The target is the serine/threonine-protein kinase RsbW from Actinomycetospora.

Target sequence: MIRPQPPDDRGPGAPRDVEVRVLAVPEALVTVRTVAGDLALRAEFPLDAVDDLRLAVDEACTCLAELARPGTKLTCTFVVDDERLSMTASVSTTGPTGLPTDTFAWRVLTVLADDVRVLSEAPTAPGEAHRLALRMTVRRPDTTRPDGIAPSRRPAPDAAAVASMHDRPGTSGP

Starting binder sequence: PTEKEILIMDQVKELGHIALDNKISQSLVDEKMPEFDERIEGMEDLDLIQEAYQEMVVEALNA

This is the structural model for those sequences.
């Protein structure tokens, strides 16, 4: 007997939730950006926006993988609908840390993403590792301007803003 | 944003794609970008800024 699935009450273009876990090393990141590209294509992002998203995902995950405890995993959760793609990526770190904001990767993220948030979470139990997470959101471009020459976006919040959001001890946020 | 800022943002995106496609190391790009920023700090001519960008890209591809 097959259990019925719950009704999907989302309208056309209902969100797709995909989770990918890979070793936090550079050679594994190709899988993450391939999944991101596939999700954006299926959500009918223009091809140049798909390429821009793959770049943003790669930059974000590279930054996180560089900070990950050796031998541990990077976890990426994608949520995609007909208006946007969001990624939340996280790694275990050896201590409290944030992402550096003086890097090329950060510049690319702030150019390409409509929103970037970095969250740092202290362990909730003895022996657990610190977590560092990044969430970014990219809106699907308006197809009436295929050239993509658009006004620049607002700058994304820097790492200092993330530190102020990390004031809830022992709670795993969003 | 100014026209210069828009050009620089487009160039950052383009360099990101070039680096990803050509597997240019992040440490090399992190070294090049501050030198570029310093070089163009006083420039307002968009064509000269574009030329400086192209020179940086060539240097990065050949490093």
């Amino acid at each position: 007997m097959i259990r019925p699935q719950p009704p999907d009450d989302r309208g056309p273009g209902a969100p797709r939730d995909v989770e990918v876990r890979v070793l936090a090393v550079p050679e594994a990141l190709v899988t993450v950006r391939t999944v991101a590209g596939d999700l954006a294509l299926r959500a009918e992002f223009p091809l140049d926006a798909v390429d821009d998203l793959r770049l943003a995902v790669d930059e974000a995950c590279t930054c996180l993988a560089e900070l990950a405890r050796p031998g541990t995993k990077l976890t990426c959760t994608f949520v995609v609908d007909d208006e946007r793609l969001s990624m939340t990526a996280s790694v275990s770190t050896t201590g409290p840390t944030g992402l550096p904001t003086d890097t090329f990767a950060w510049r690319v993220l702030t150019v390409l993403a409509d929103d970037v948030r970095v969250l740092s979470e202290a362990p909730t139990a003895p022996g657990e590792a610190h977590r560092l997470a990044l969430r970014m959101t990219v809106r699907r471009p308006d197809t009436t301007r295929p050239d993509g020459i658009a006004p620049s976006r607002r700058p994304a919040p820097d790492a200092a803003a993330v530190a102020s959001m990390h004031d809830r001890p022992g709670t795993s946020g969003p | 944003p100014t026209e210069k800022e828009i050009l620089i943002m487009d160039q950052v995106k383009e360099l990101g794609h070039i680096a990803l496609d050509n597997k240019i190391s992040q440490s090399l790009v992190d070294e090049k970008m501050p030198e570029f920023d310093e070089r163009i700090e006083g420039m307002e001519d968009l064509d000269l800024i574009q030329e400086a960008y192209q020179e940086m890209v060539v240097e990065a591809l050949n490093a």

All structures and binding effects described here are computed predictions, not experimental measurements.

The first candidate is D30N. The binder's Asp30, on helix 2, rests against target Thr103 and hydrogen-bonds to the backbone of target Phe104. The predicted result is impaired binding. Asn30 keeps the hydrogen bond but loses the threonine contact, and the binder shifts. A charged carboxylate may anchor this spot better than a neutral amide.

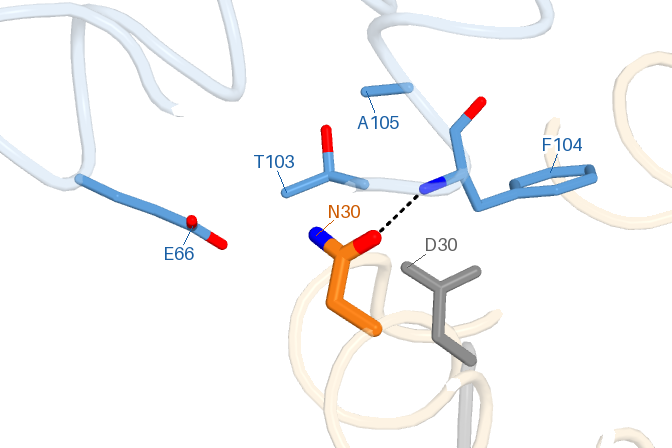
D30N beside target Thr103 and Phe104, with the old side chain gray, the new one orange and target residues blue. Only one of the repeated predictions is pictured each time, with dashes for its possible hydrogen bonds; the text goes by what most predictions agree on, which may be fewer bonds.

H17Y replaces a helix 1 histidine that touches target Asp51 and Leu55 and hydrogen-bonds to target Asp52. The modelled binder holds on more loosely than the starting design does. Tyr17 keeps those contacts and even adds hydrogen bonds to the backbone of both aspartates, so the contacts do not explain the loss.

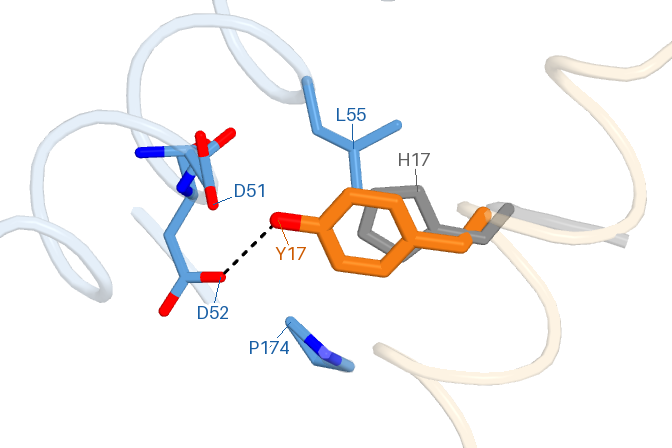
H17Y with target Asp51, Asp52 and Leu55.

I8V shortens a helix 1 isoleucine that only grazes target Arg107. The computed effect on binding is favorable, and the mutation is carried forward. Val8 makes the same marginal contact, leaving no visible reason for the gain.

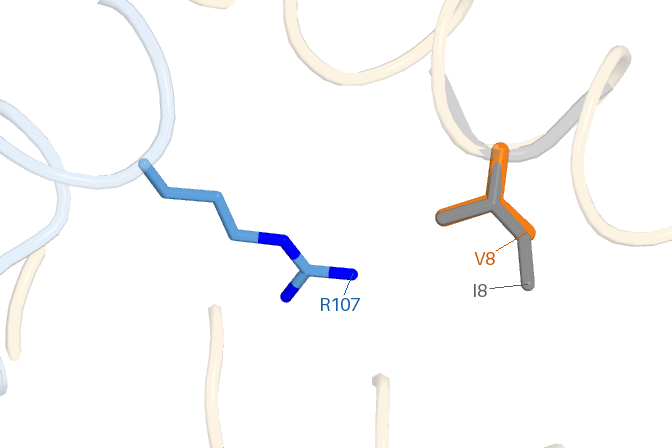
I8V near target Arg107.

K13R changes a helix 1 lysine that lies against target Asp52 and Leu112 and forms a salt bridge with the aspartate. Predicted recognition of the target is better, and this becomes the best design so far. Arg13 has the same partners. Its broad, flat guanidinium group may meet the carboxylate with better geometry while preserving the positive charge.

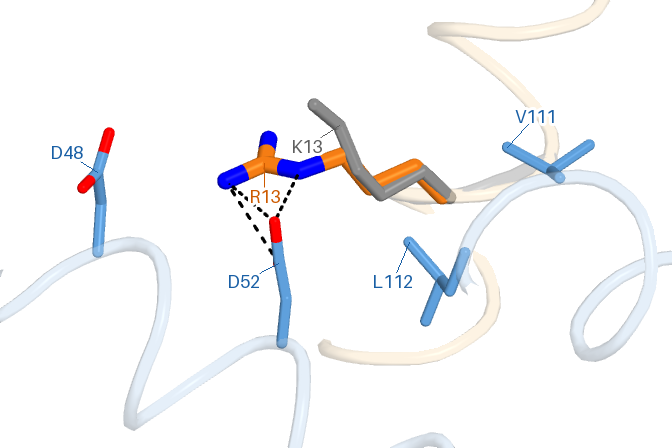
K13R among target Asp48, Asp52, Val111 and Leu112.

G16W + N22L alters two helix 1 positions. The binder's Gly16 lightly brushes target Leu55, Glu59, Phe104 and Val108, while its Asn22 has no lasting contact. Binding is predicted to be severely impaired, and the binder can no longer be placed reliably on the target. Glycine probably lets the helix approach closely where tryptophan cannot fit, although the two mutations are not tested separately.

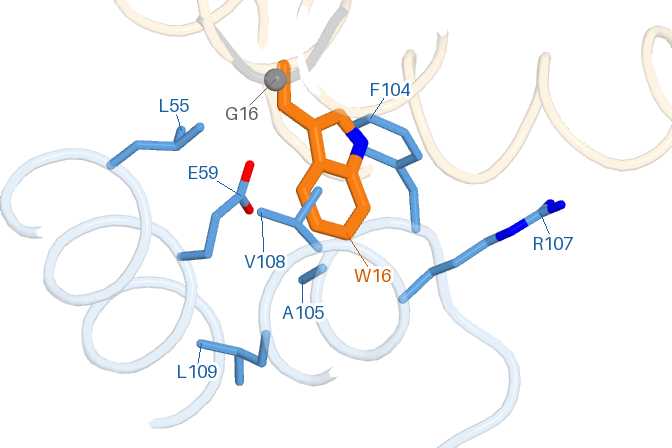
G16W with target Leu55, Glu59, Phe104 and Val108.

Q26R replaces a helix 2 glutamine that hydrogen-bonds to target Glu59. This candidate is expected to hold on about as tightly as the best design so far, and it is not kept. The binder shifts, with Arg26 forming salt bridges to target Glu59 and Glu66 and touching Thr62. The cost of stripping water from the charges and ordering a long side chain may cancel the attraction.

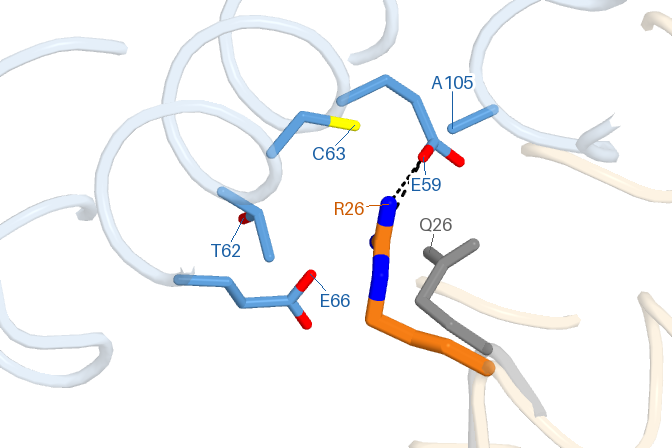
Q26R beside target Glu59, Thr62 and Glu66.

E14F puts an aromatic ring in place of a helix 1 glutamate that has no stable target contact in this design. The prediction for binding is strongly unfavorable. Phe14 finds no steady partner either, the binder moves, and its Met33 picks up a contact with target Arg107. These contacts do not account for so large a loss.

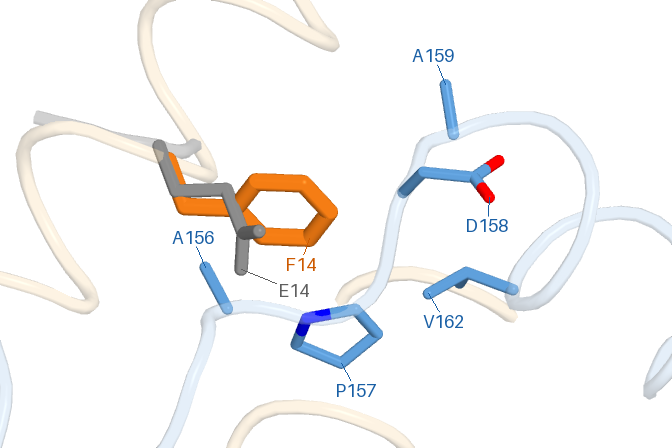
E14F with target residues Ala156 through Ala159 and Val162.

L20K + Q54D changes a helix 1 leucine that touches target Arg33, Leu55 and Asp58, along with a helix 3 glutamine that has no regular partner. Modelled recognition improves, and both mutations join I8V and K13R in the best design so far. The binder repositions, and its Lys20 retains only target Leu55, while its Asp54 forms a salt bridge with target Arg154 and rests on Pro157. Binder Glu14 now also pairs with that arginine, and binder His17 gains a hydrogen bond to target Arg153. Engaging this basic loop plausibly explains the gain, but neither mutation can be credited alone.

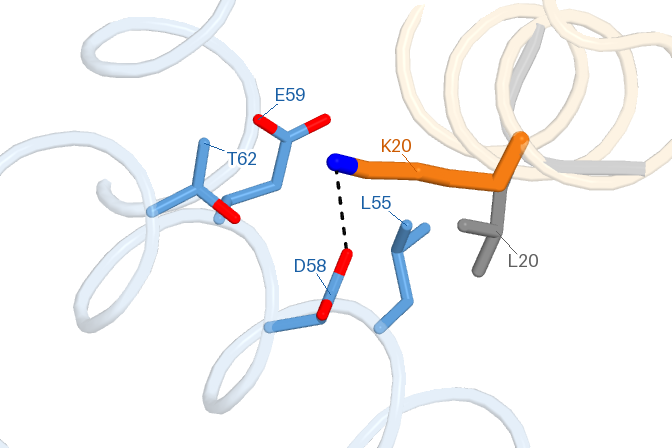
L20K near target Leu55, Asp58, Glu59 and Thr62.

R13E reverses the charge of the binder arginine that pairs with target Asp52 and touches Leu112. Weaker binding follows in the prediction. Glu13 still reaches both residues, but it sets a negative charge beside the aspartate, and the salt bridge from binder Asp21 to target Arg153 disappears. Trading attraction for repulsion is the likely cost.

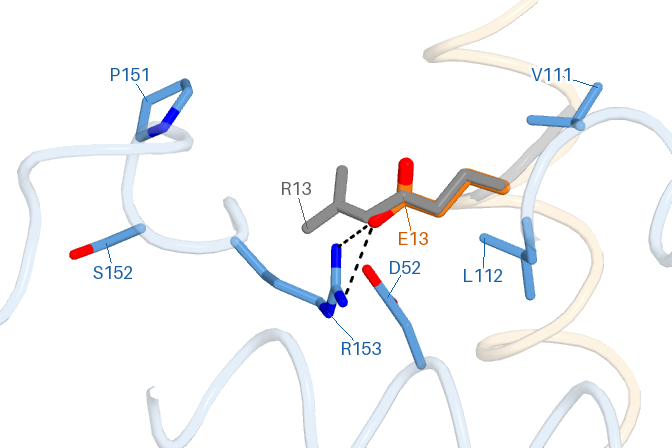
R13E with target Asp52, Leu112 and Arg153.

V12D replaces a helix 1 valine nestled among target Phe104, Arg107, Val108 and Val111. The binder's predicted hold is looser than that of the best design so far. Asp12 keeps the phenylalanine contact and gains a salt bridge to the arginine, but loses both target valines. An ion pair seems a poor substitute for nonpolar packing in this largely hydrophobic patch.

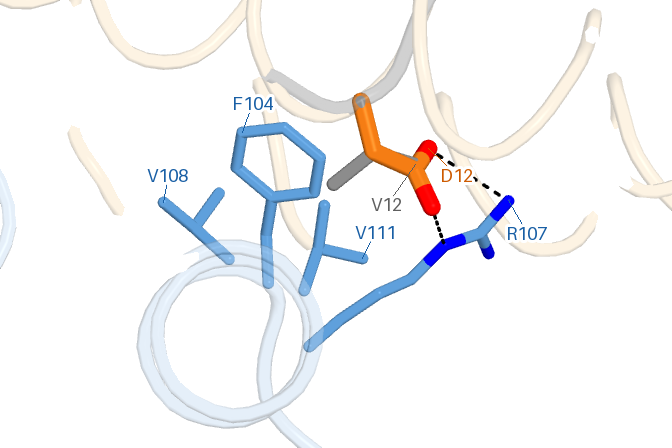
V12D among target Phe104, Arg107, Val108 and Val111.

H17D changes the binder histidine that now touches target Asp51, Leu55 and Arg153 and hydrogen-bonds to Asp52 and Arg153. The computed effect is highly unfavorable. Asp17 only skims target Leu55, and the binder shifts, separating its Glu14 from target Arg154 and its Ile18 from target Ala156. Aspartate is probably too short and poorly suited to acidic neighbors. Since tyrosine also fares worse, histidine's particular size and hydrogen-bonding pattern may matter.

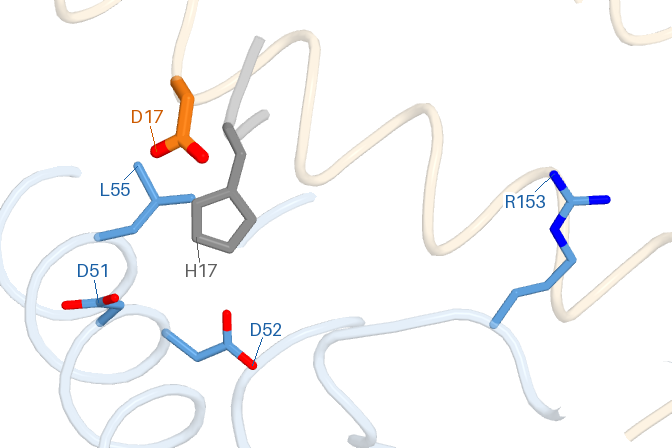
H17D beside target Asp51, Asp52, Leu55 and Arg153.

V12W + N62Y enlarges both the binder valine in the hydrophobic patch and a helix 3 asparagine that scarcely reaches target Ala159. Recognition is predicted to be poorer. Trp12 touches target Phe104 and Arg107 but loses Val108 and Val111. Meanwhile, binder Tyr62 lies against target Asp158 and Ala159, and binder Met33 gains target Thr103. Losing the same valine contacts as in V12D suggests that position 12 needs a compact nonpolar group, though N62Y may contribute.

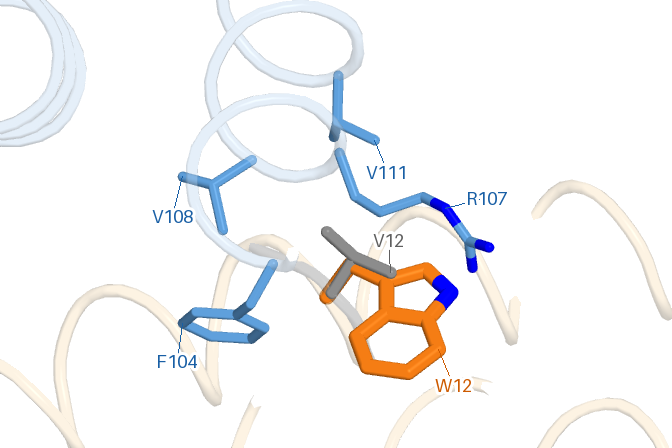
V12W with target Phe104, Arg107, Val108 and Val111.

D21E + D37A alters two salt-bridging binder aspartates: Asp21 on helix 1 pairs with target Arg153, and Asp37 on helix 2 with target Arg107. No net effect on binding is predicted, and the pair is not adopted. Glu21 preserves its bridge, while Ala37 loses steady contact. The bridge at position 37 may be worth little, unless the two mutations offset each other.

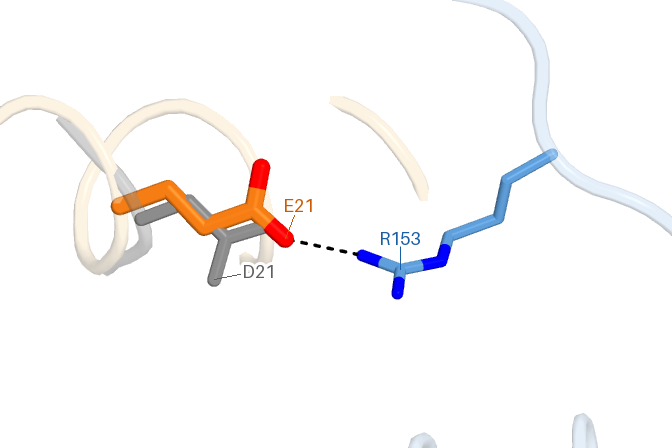
D21E beside target Arg153.

R13L + E51F removes the binder arginine that contacts target Asp52 and Leu112, plus a helix 3 glutamate that leans on target Met165. The expected hold is far looser than that of the best design so far. No trustworthy bound arrangement emerges, so new contacts cannot be assigned. Losing the salt bridge at position 13 is a plausible cause, but E51F could share the responsibility.

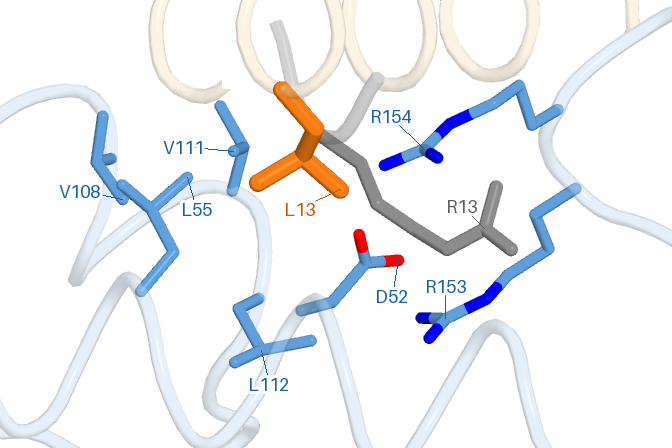
R13L near target Asp52, Leu55, Leu112 and Arg153.

I18L exchanges a helix 1 isoleucine, which sits against target Ala156, for its isomer. The modelled effect on binding is unfavorable. Leu18 has no persistent contact, and the binder shifts, with its Asp21 losing target Arg153 and its Asp30 losing target Thr103 and Phe104. Side-chain branching appears to matter here, since size and hydrophobicity hardly change.

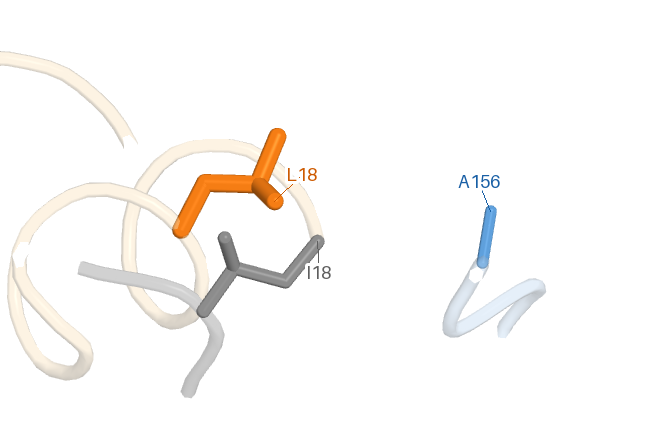
I18L with target Ala156.

K20M replaces the binder lysine that touches target Leu55. Predicted recognition is intact but no better, so lysine stays. Met20 contacts target Leu55 and Asp58, while binder Asp21 loses its bridge to target Arg153 and binder Val58 loses target Ala159. These changes may balance, and a positive charge at position 20 does not seem essential.

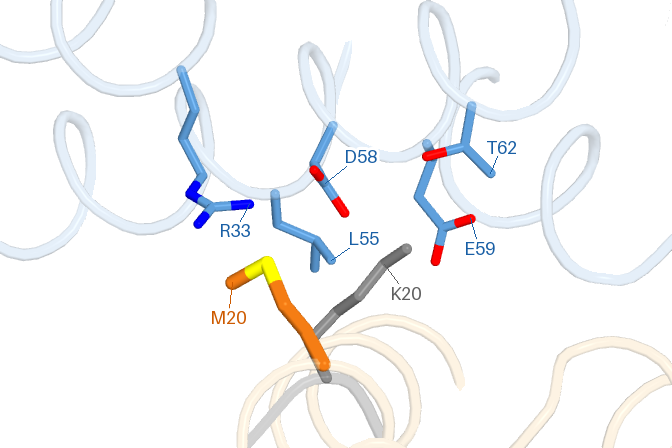
K20M among target Arg33, Leu55 and Asp58.

E55Y changes a helix 3 glutamate that rests against target His166 and hydrogen-bonds to it. Computed binding shows no net change, and glutamate is retained. Tyr55 lies on target Val162 instead, apparently exchanging a polar contact for a nonpolar one of similar value.

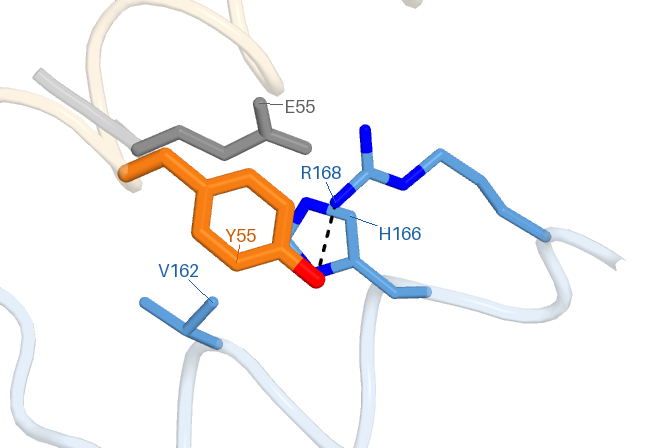
E55Y near target Val162, His166 and Arg168.

E14R + D30I replaces two binder acids: Glu14, which pairs with target Arg154, and Asp30, which engages target Thr103 and the Phe104 backbone. The binder is predicted to hold on much more loosely than the best design so far. Arg14 has no stable partner, and Ile30 only grazes target Phe104. The binder shifts, its Val12 losing target Phe104 and its His17 losing target Arg153. Both mutations could hurt, since arginine brings positive charge toward a basic loop and isoleucine's side chain cannot accept a hydrogen bond.

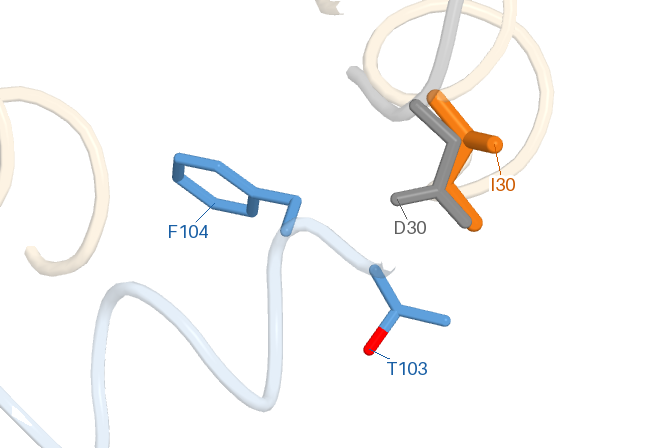
D30I beside target Thr103 and Phe104.

R13W puts tryptophan in place of the binder arginine that bridges to target Asp52 and touches Leu112. The predicted effect is strongly unfavorable. Trp13 contacts both residues and target Arg153, but offers the aspartate a hydrogen bond in place of a salt bridge. The lost charge probably matters, and because the drop exceeds that of R13E, the rigid, bulky ring may add a penalty.

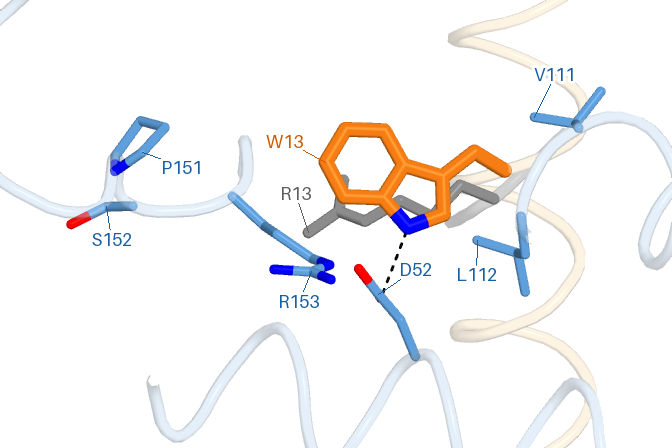
R13W with target Asp52, Leu112 and Arg153.

The best design overall carries I8V + K13R + L20K + Q54D. It ranks far above the start in predicted binding, and its interface is modelled with confidence.

Final binder sequence: PTEKEILVMDQVRELGHIAKDNKISQSLVDEKMPEFDERIEGMEDLDLIQEAYDEMVVEALNA

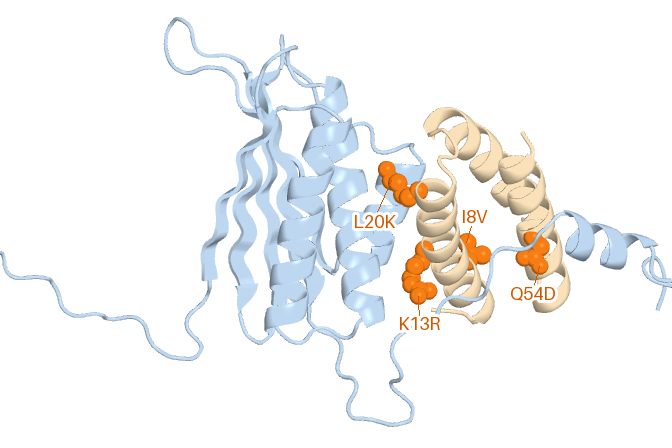
The final complex, with the target pale blue, the binder pale orange and side chains that differ from the start as orange spheres.

The predictions favor a binder whose helix 1 carries the core of the interface. Compact, nonpolar Val12, supported by binder Met9, Leu15, Val29 and Met33, covers the target patch around Phe104, Val108 and Val111. Binder position 13 favors a positive charge, preferably arginine, facing target Asp52. Histidine is preferred at binder position 17 and isoleucine at 18, and position 16 probably needs to stay small. Valine is favored over isoleucine at position 8, for no evident structural reason.

Around this core, the predictions favor acidic binder side chains: Asp30 at the backbone of target Phe104, Glu14 and Asp54 at target Arg154, and an acid at position 21 facing target Arg153. Binder Val57 and Val58 add nonpolar packing around target Pro157. Binder positions 20, 26, 37 and 55 show some tolerance. The changes to avoid are an acid at 12, 13 or 17, a large ring at 13, 14 or 17 and probably at 12 or 16, and removal of the carboxylate at 30. An extra hydrogen bond or salt bridge does not by itself ensure better predicted binding, especially when it comes at the expense of close nonpolar packing.